The site on this YwbE family protein posed a mixed chemical problem: a binder had to satisfy the exposed backbone of a strand and its adjoining loop while also fitting a surface where leucines lay among acidic and basic side chains. The binder here was a nanobody (VHH). All structures and binding effects described were computed predictions, and none should be taken as an experimental result.

Target sequence: MTITERREVRYGALVSVVTKADQGTGSLTEGIVQDILTRSYSHPRGIKVRLRDGRVGRVEKILNQNHYT

Starting nanobody: QVQLVESGGGLVQAGGSLRLSCAASGFTVSDYSVAWFRRAPGKEREFVAAIGAFGGYPYYTDSVKGRFTISRDHAKNTVSLQMNSLRPEDTAVYYCARGGRTTTSYESGGYPYWGQGTRVTVSA

The two are predicted to dock like this:
Amino acid sequence: MTITERREVRYGALVSVVTKADQGTGSLTEGIVQDILTRSYSHPRGIKVRLRDGRVGRVEKILNQNHYT
Amino acid sequence: QVQLVESGGGLVQAGGSLRLSCAASGFTVSDYSVAWFRRAPGKEREFVAAIGAFGGYPYYTDSVKGRFTISRDHAKNTVSLQMNSLRPEDTAVYYCARGGRTTTSYESGGYPYWGQGTRVTVSA
Repeated sequence: MTITERREVRYGALVSVVTKADQGTGSLTEGIVQDILTRSYSHPRGIKVRLRDGRVGRVEKILNQNHYT
Repeated sequence: QVQLVESGGGLVQAGGSLRLSCAASGFTVSDYSVAWFRRAPGKEREFVAAIGAFGGYPYYTDSVKGRFTISRDHAKNTVSLQMNSLRPEDTAVYYCARGGRTTTSYESGGYPYWGQGTRVTVSA
């Protein structure tokens, strides 16, 4: 289930996201949250983040909130 | 060269268990996502389970949750699928596939490398 509330996503969390290029493909990208790009409290299509490797996508799953190092 | 070799398939009665193994060469199993797909007679390959590279997060299709467990063994460079409480609808050829360093997919088209498959038959 897509993560639609900004407060559920933390900087440094390990997440899986759907990138724009991968919409509808069934592919998920794993990475560590660098920036939370969605400014609103919630978004129906999911919270948009930038990962530390520079890729951008909407959070599908939070894999570990405390992967911060 | 990347190679994946499945083993552990066979004939088992419903309610029984099997453990499939995927032996990897040409890469380290903990550096990539690795998935199991299956193909029943007359059907397309469907996603069963995957283990992600970061932290080994397991993904499962709904029909196998609670019955199947995916795991990896770094020392043997293998990924395993423990299949418990088997049902006749689990009958299929099971394939191991390697994904990306950061990418896991529920679709077979997301995987560039495949094994030959191992046959699992679950009798009533």

Residues are numbered sequentially along each chain, not by an antibody scheme. At the start, the binder's CDR3 ran alongside the target, with Thr102, Thr104 and Tyr106 forming backbone hydrogen bonds to target Glu30, Leu28 and Gly26, respectively. Binder Ser105 hydrogen-bonded to target Ser27 and the Gly26 backbone. From CDR2, Phe54 rested on target Leu14 and Glu30, Tyr57 covered target Lys61 and Leu63, and Tyr59 lay against that lysine while hydrogen-bonding to Glu30.

The first step, Thr102Lys in CDR3, was expected to give a weaker binder than the starting design. Threonine had held both the target's Glu30 backbone and a hydrogen bond to its Arg55. The lysine variant could not be placed reliably on the target, so its contacts were unknown, although a positive charge beside Arg55 was a plausible liability. The starting design remained the current lead.

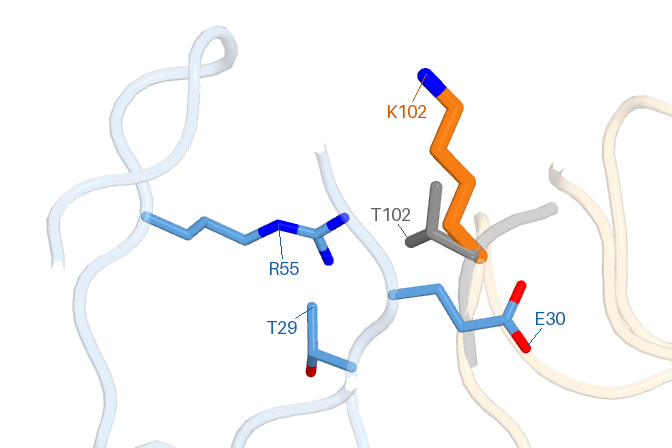
Thr102Lys near target Thr29, Glu30 and Arg55, with the old side chain in gray, the new one in orange and the target's residues in blue. Only one of the repeated predictions is pictured each time, with dashes for its possible hydrogen bonds; the text counts only contacts that most of the models share.

With Thr104Val, also in CDR3, the nanobody was expected to be a stronger binder. Both residues made the same backbone hydrogen bond with target Leu28, so the contacts did not explain the gain. Valine has a methyl in place of threonine's hydroxyl, which may have lowered the cost of shedding water while preserving a branched shape suited to a strand. The substitution was carried forward.

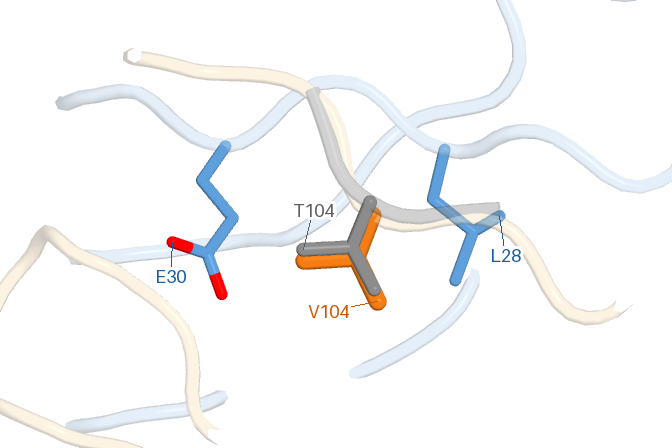
Thr104Val beside target Leu28 and Glu30.

Tyr106Phe in CDR3 left the expected binding about level with the current lead. Phenylalanine retained the backbone bond to target Gly26 and still lay against Leu28, suggesting that the hydroxyl was dispensable. Elsewhere, binder Tyr59 shifted its packing from target Lys61 to Glu30, binder Glu107 settled against Gly26, and binder Ser105 stopped packing against Ser27. Tyrosine stayed.

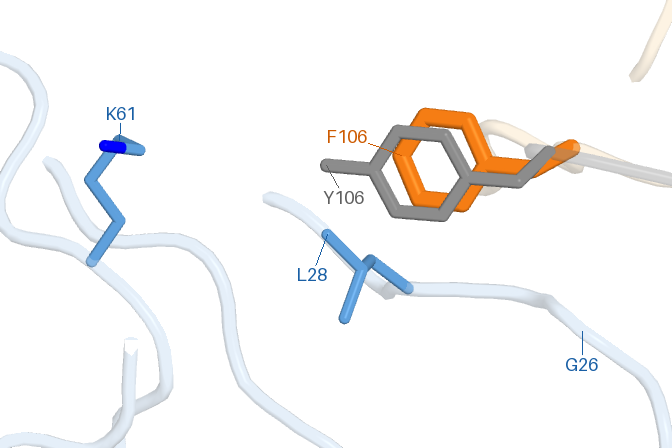
Tyr106Phe with target Gly26, Leu28 and Lys61.

A weaker binder was expected from Tyr106Thr, at the same position. The backbone bond to target Gly26 survived, but the packing against Leu28 disappeared, and neighboring binder Ser105 lost its own hydrogen bond to the Gly26 backbone. Threonine was probably too short to cover the leucine as either aromatic ring had done. It was not adopted.

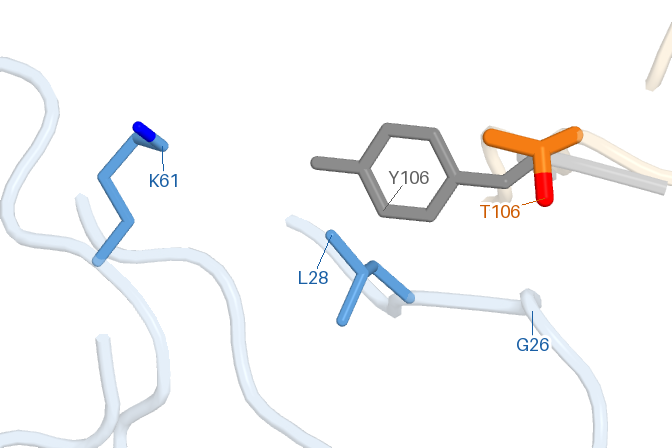
Tyr106Thr with target Gly26, Leu28 and Lys61.

Glu107Asn, one residue further along CDR3, was expected to make a stronger binder. Glutamate had only grazed Thr25 and Gly26 in the target's loop, whereas asparagine formed a hydrogen bond to the Thr25 backbone. An amide can donate a hydrogen bond where a carboxylate cannot, which likely made it the better partner for exposed backbone. Asn107 joined Val104 in the current lead.

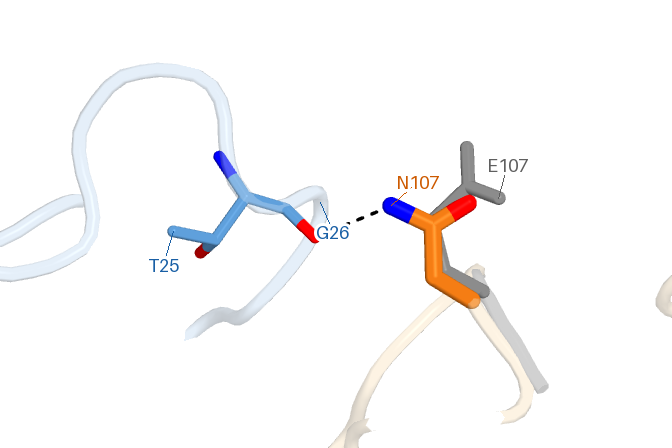
Glu107Asn next to target Thr25 and Gly26.

In CDR2, Tyr57Arg was expected to yield a binder of similar strength. Arginine gave up tyrosine's contact with target Lys61 but stayed against Leu63 and added a backbone hydrogen bond to it. Binder Tyr59 also gained packing against target Ser16, Leu28 and Leu63. These gains may merely have offset the loss of the ring over Lys61, and the current lead was unchanged.

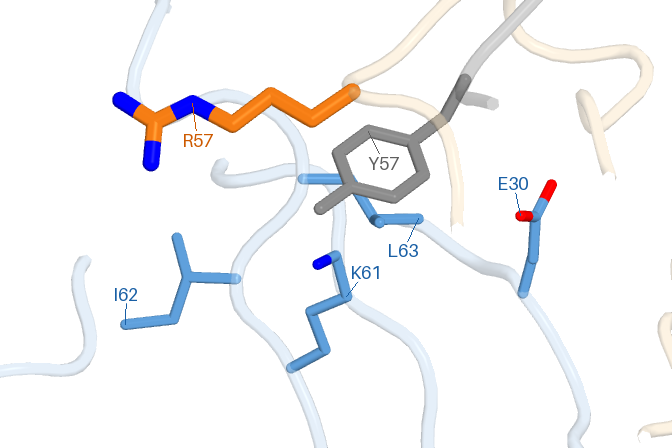
Tyr57Arg among target Glu30, Lys61, Ile62 and Leu63.

The next step combined Phe54Pro in CDR2 with Gly110Arg in CDR3, and the result was expected to be a stronger binder. Proline sat against target Leu14 and Glu30, as phenylalanine had. Where glycine had made no lasting contact, arginine formed a salt bridge with Asp22 in a target helix, and binder Tyr106 gained packing against target Gly26. The new charge pair was an appealing explanation, but neither substitution was tested alone, so the credit could not be divided. Both were carried forward.

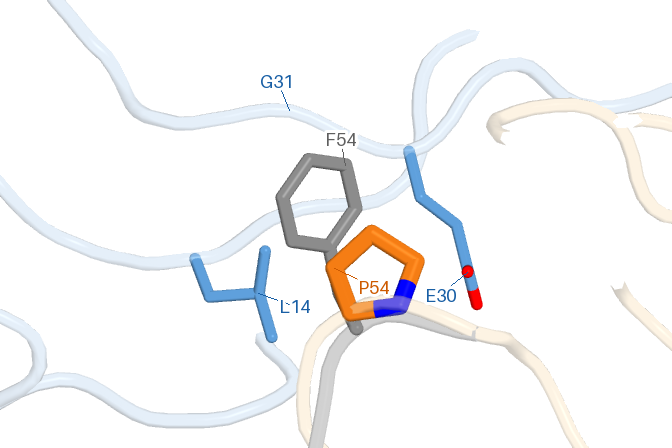
Phe54Pro near target Leu14, Glu30 and Gly31.

Thr102Arg was expected to produce a weaker binder than this new lead. The backbone pairing with target Glu30 persisted, but the hydrogen bond to target Arg55 was gone. Threonine's hydroxyl can accept a hydrogen bond from an arginine, while a second arginine offers donors and a like charge, which probably accounted for the decline. Threonine was retained.

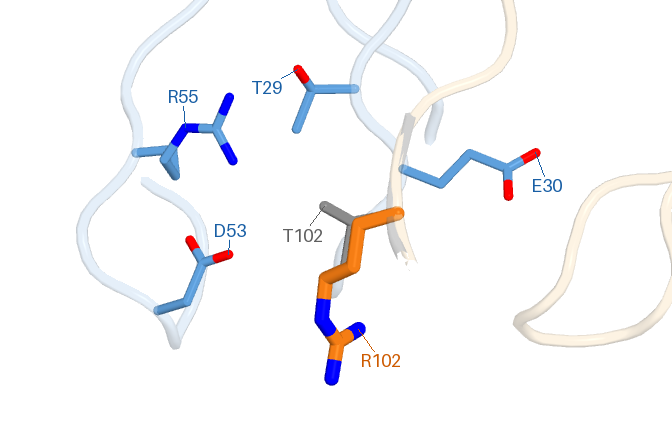
Thr102Arg with target Thr29, Glu30, Asp53 and Arg55.

Neither a stronger nor a weaker binder was expected from Tyr57Phe. The phenyl ring covered target Lys61 and Leu63 just as tyrosine had, implying that this contact relied on nonpolar surface more than on the hydroxyl. The current lead kept Tyr57.

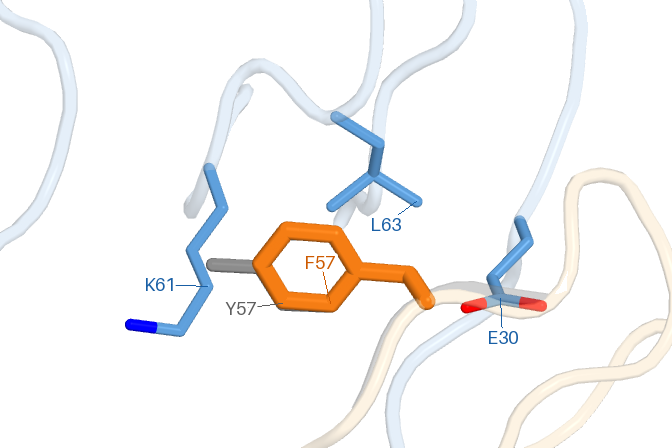
Tyr57Phe beside target Glu30, Lys61 and Leu63.

Tyr57Trp and Tyr106Gln, made together, were expected to give a far weaker binder. Tryptophan maintained the contacts with target Lys61 and Leu63, but glutamine had no stable hold on the target, losing the backbone bond to Gly26 and the packing against Gly26 and Leu28. Also lost were the contacts of binder Pro54 with Leu14 and Tyr59 with Lys61, and the bond from Asn107 to target Thr25. The earlier Tyr106Thr result cast suspicion on the missing ring at 106, though the bulkier tryptophan could have contributed. Both were dropped.

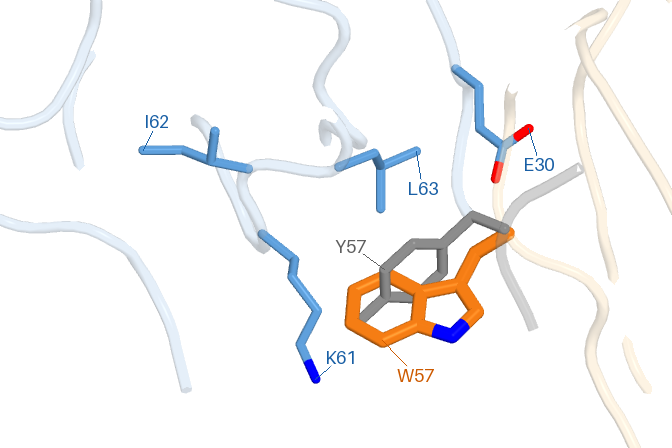
Tyr57Trp among target Glu30, Lys61, Ile62 and Leu63.

Thr103Ile in CDR3 made no appreciable difference to the expected binding. Threonine had only brushed target Ser27, Leu28, Thr29 and Arg55. Isoleucine settled against Thr29, and binder Val104 gained contact with target Glu30, but this extra packing apparently brought little net benefit. The substitution was not taken up.

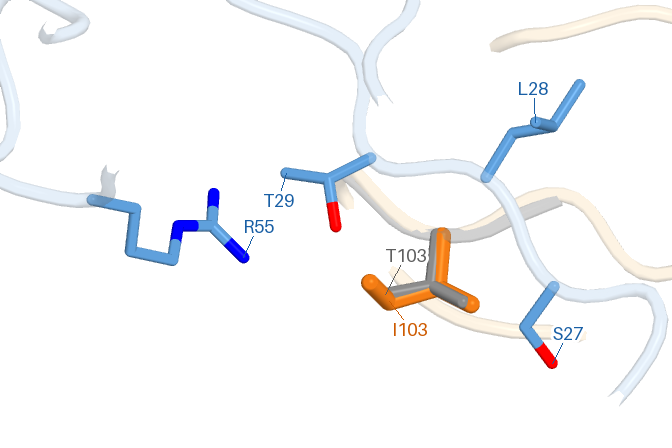
Thr103Ile with target Ser27, Leu28, Thr29 and Arg55.

The Gly55Thr variant, in CDR2, was expected to be a weaker binder. Glycine had scarcely reached target Leu14, while threonine lay against Leu14 and Glu30 and hydrogen-bonded to the latter. However, binder Pro54 lost its packing against those same residues. The added side chain seemed to displace its neighbor at a cost the new contacts did not repay, and glycine stayed.

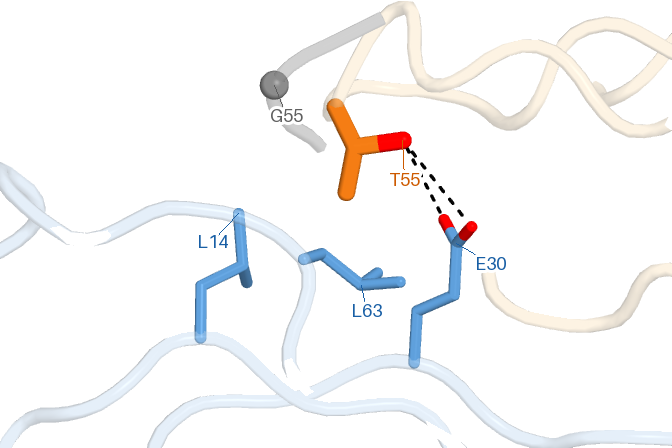
Gly55Thr near target Leu14, Glu30 and Leu63.

Pairing Thr102Lys with Arg110Lys was expected to result in a weaker binder. Lys102 kept the backbone bond to target Glu30 and found a salt bridge with target Asp53, but it pressed against the like-charged Arg55, to which threonine had hydrogen-bonded. Lys110 rested on target Thr25 and no longer bridged to Asp22. Either change could have hurt, although Thr102Lys had already been unfavorable alone in the starting design. Neither was kept.

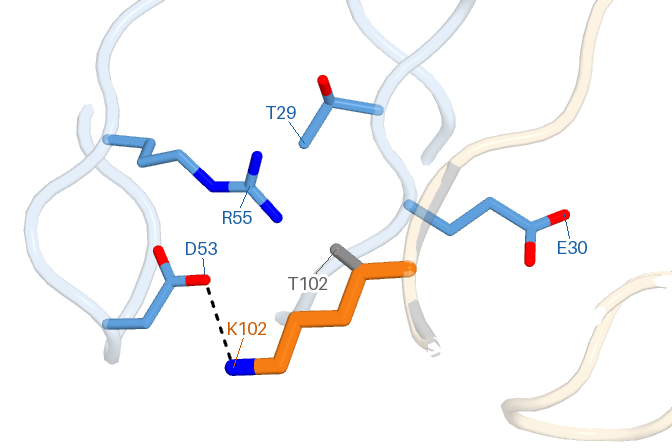
Thr102Lys with target Thr29, Glu30, Asp53 and Arg55.

With Thr102Leu, the expectation was again a weaker binder. Leucine preserved the backbone bond to target Glu30 but offered Arg55 only packing in place of a hydrogen bond, and binder Arg110 lost its salt bridge with target Asp22. Since leucine is neutral, charge repulsion could not explain every result at 102. The likelier common cause was the exchange of a small hydroxyl-bearing side chain for a longer one unable to accept a bond from Arg55. The current lead stood.

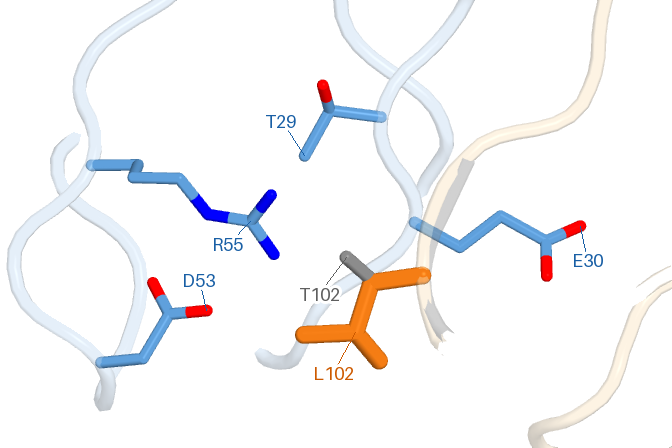
Thr102Leu beside target Thr29, Glu30, Asp53 and Arg55.

Tyr59Arg in CDR2 was expected to bind about as well as the current lead. Tyrosine had lain against target Leu28, Glu30 and Lys61 and hydrogen-bonded to Glu30. Arginine instead made a hydrogen bond to target Ser16 and a salt bridge with Glu60, while binder Tyr106 lost its packing against Gly26. This looked like an even trade between different sets of interactions, and tyrosine remained.

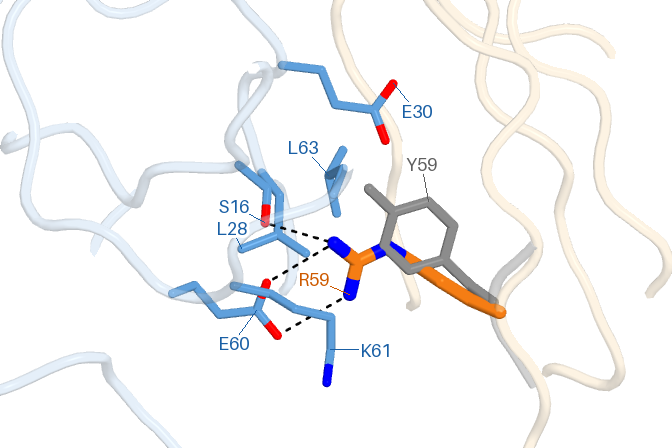
Tyr59Arg among target Ser16, Leu28, Glu30, Glu60, Lys61 and Leu63.

Gly55Leu was expected to make the nanobody a weaker binder. Leucine reached target Leu14 and Asn64, where glycine had only skimmed Leu14, but binder Pro54 again came away from Leu14 and Glu30. A polar and a nonpolar side chain had now caused the same loss, suggesting that the loop needed glycine's small size or backbone freedom beside the proline. Leucine was set aside.

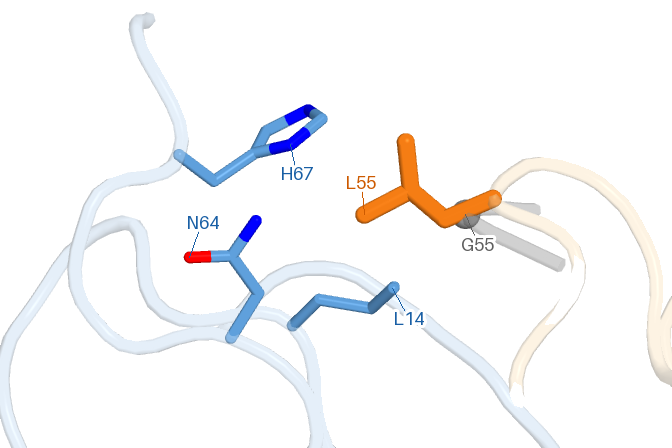
Gly55Leu near target Leu14, Asn64 and His67.

The best design overall carried Phe54Pro, Thr104Val, Glu107Asn and Gly110Arg. It was expected to be a far stronger binder than the starting nanobody, and its interface was modelled with confidence.

Final nanobody: QVQLVESGGGLVQAGGSLRLSCAASGFTVSDYSVAWFRRAPGKEREFVAAIGAPGGYPYYTDSVKGRFTISRDHAKNTVSLQMNSLRPEDTAVYYCARGGRTTVSYNSGRYPYWGQGTRVTVSA

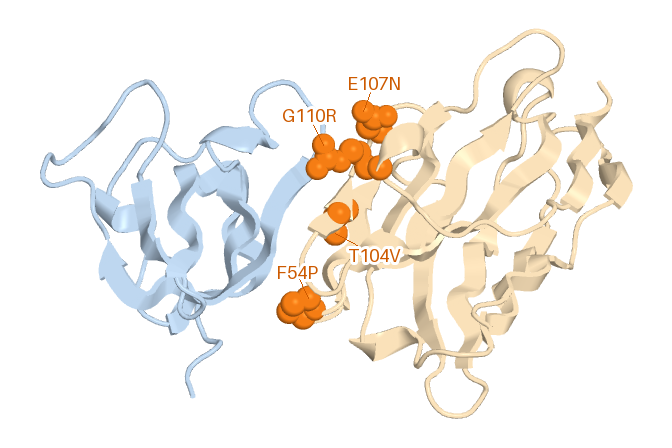
The whole final complex, with the target in pale blue, the binder in pale orange and the side chains that differ from the start as orange spheres.

The predictions favored a binder whose CDR3 paired its backbone with target Gly26, Leu28 and Glu30. Along that stretch they preferred threonine at 102 to engage target Arg55, valine at 104, an aromatic ring at 106 over target Leu28, and asparagine at 107 for the target's Thr25 backbone. Ser105 added hydrogen bonds but was never varied. Arg110, bridging to target Asp22, and Pro54, against target Leu14 and Glu30, were favored as a pair, with glycine best at 55. There was more latitude elsewhere: phenylalanine or arginine at 57, arginine at 59 and isoleucine at 103 were each tolerated without a predicted gain. The changes to avoid were long or positively charged side chains at 102, loss of the ring at 106, and added bulk at 55, where new contacts came at the expense of existing ones.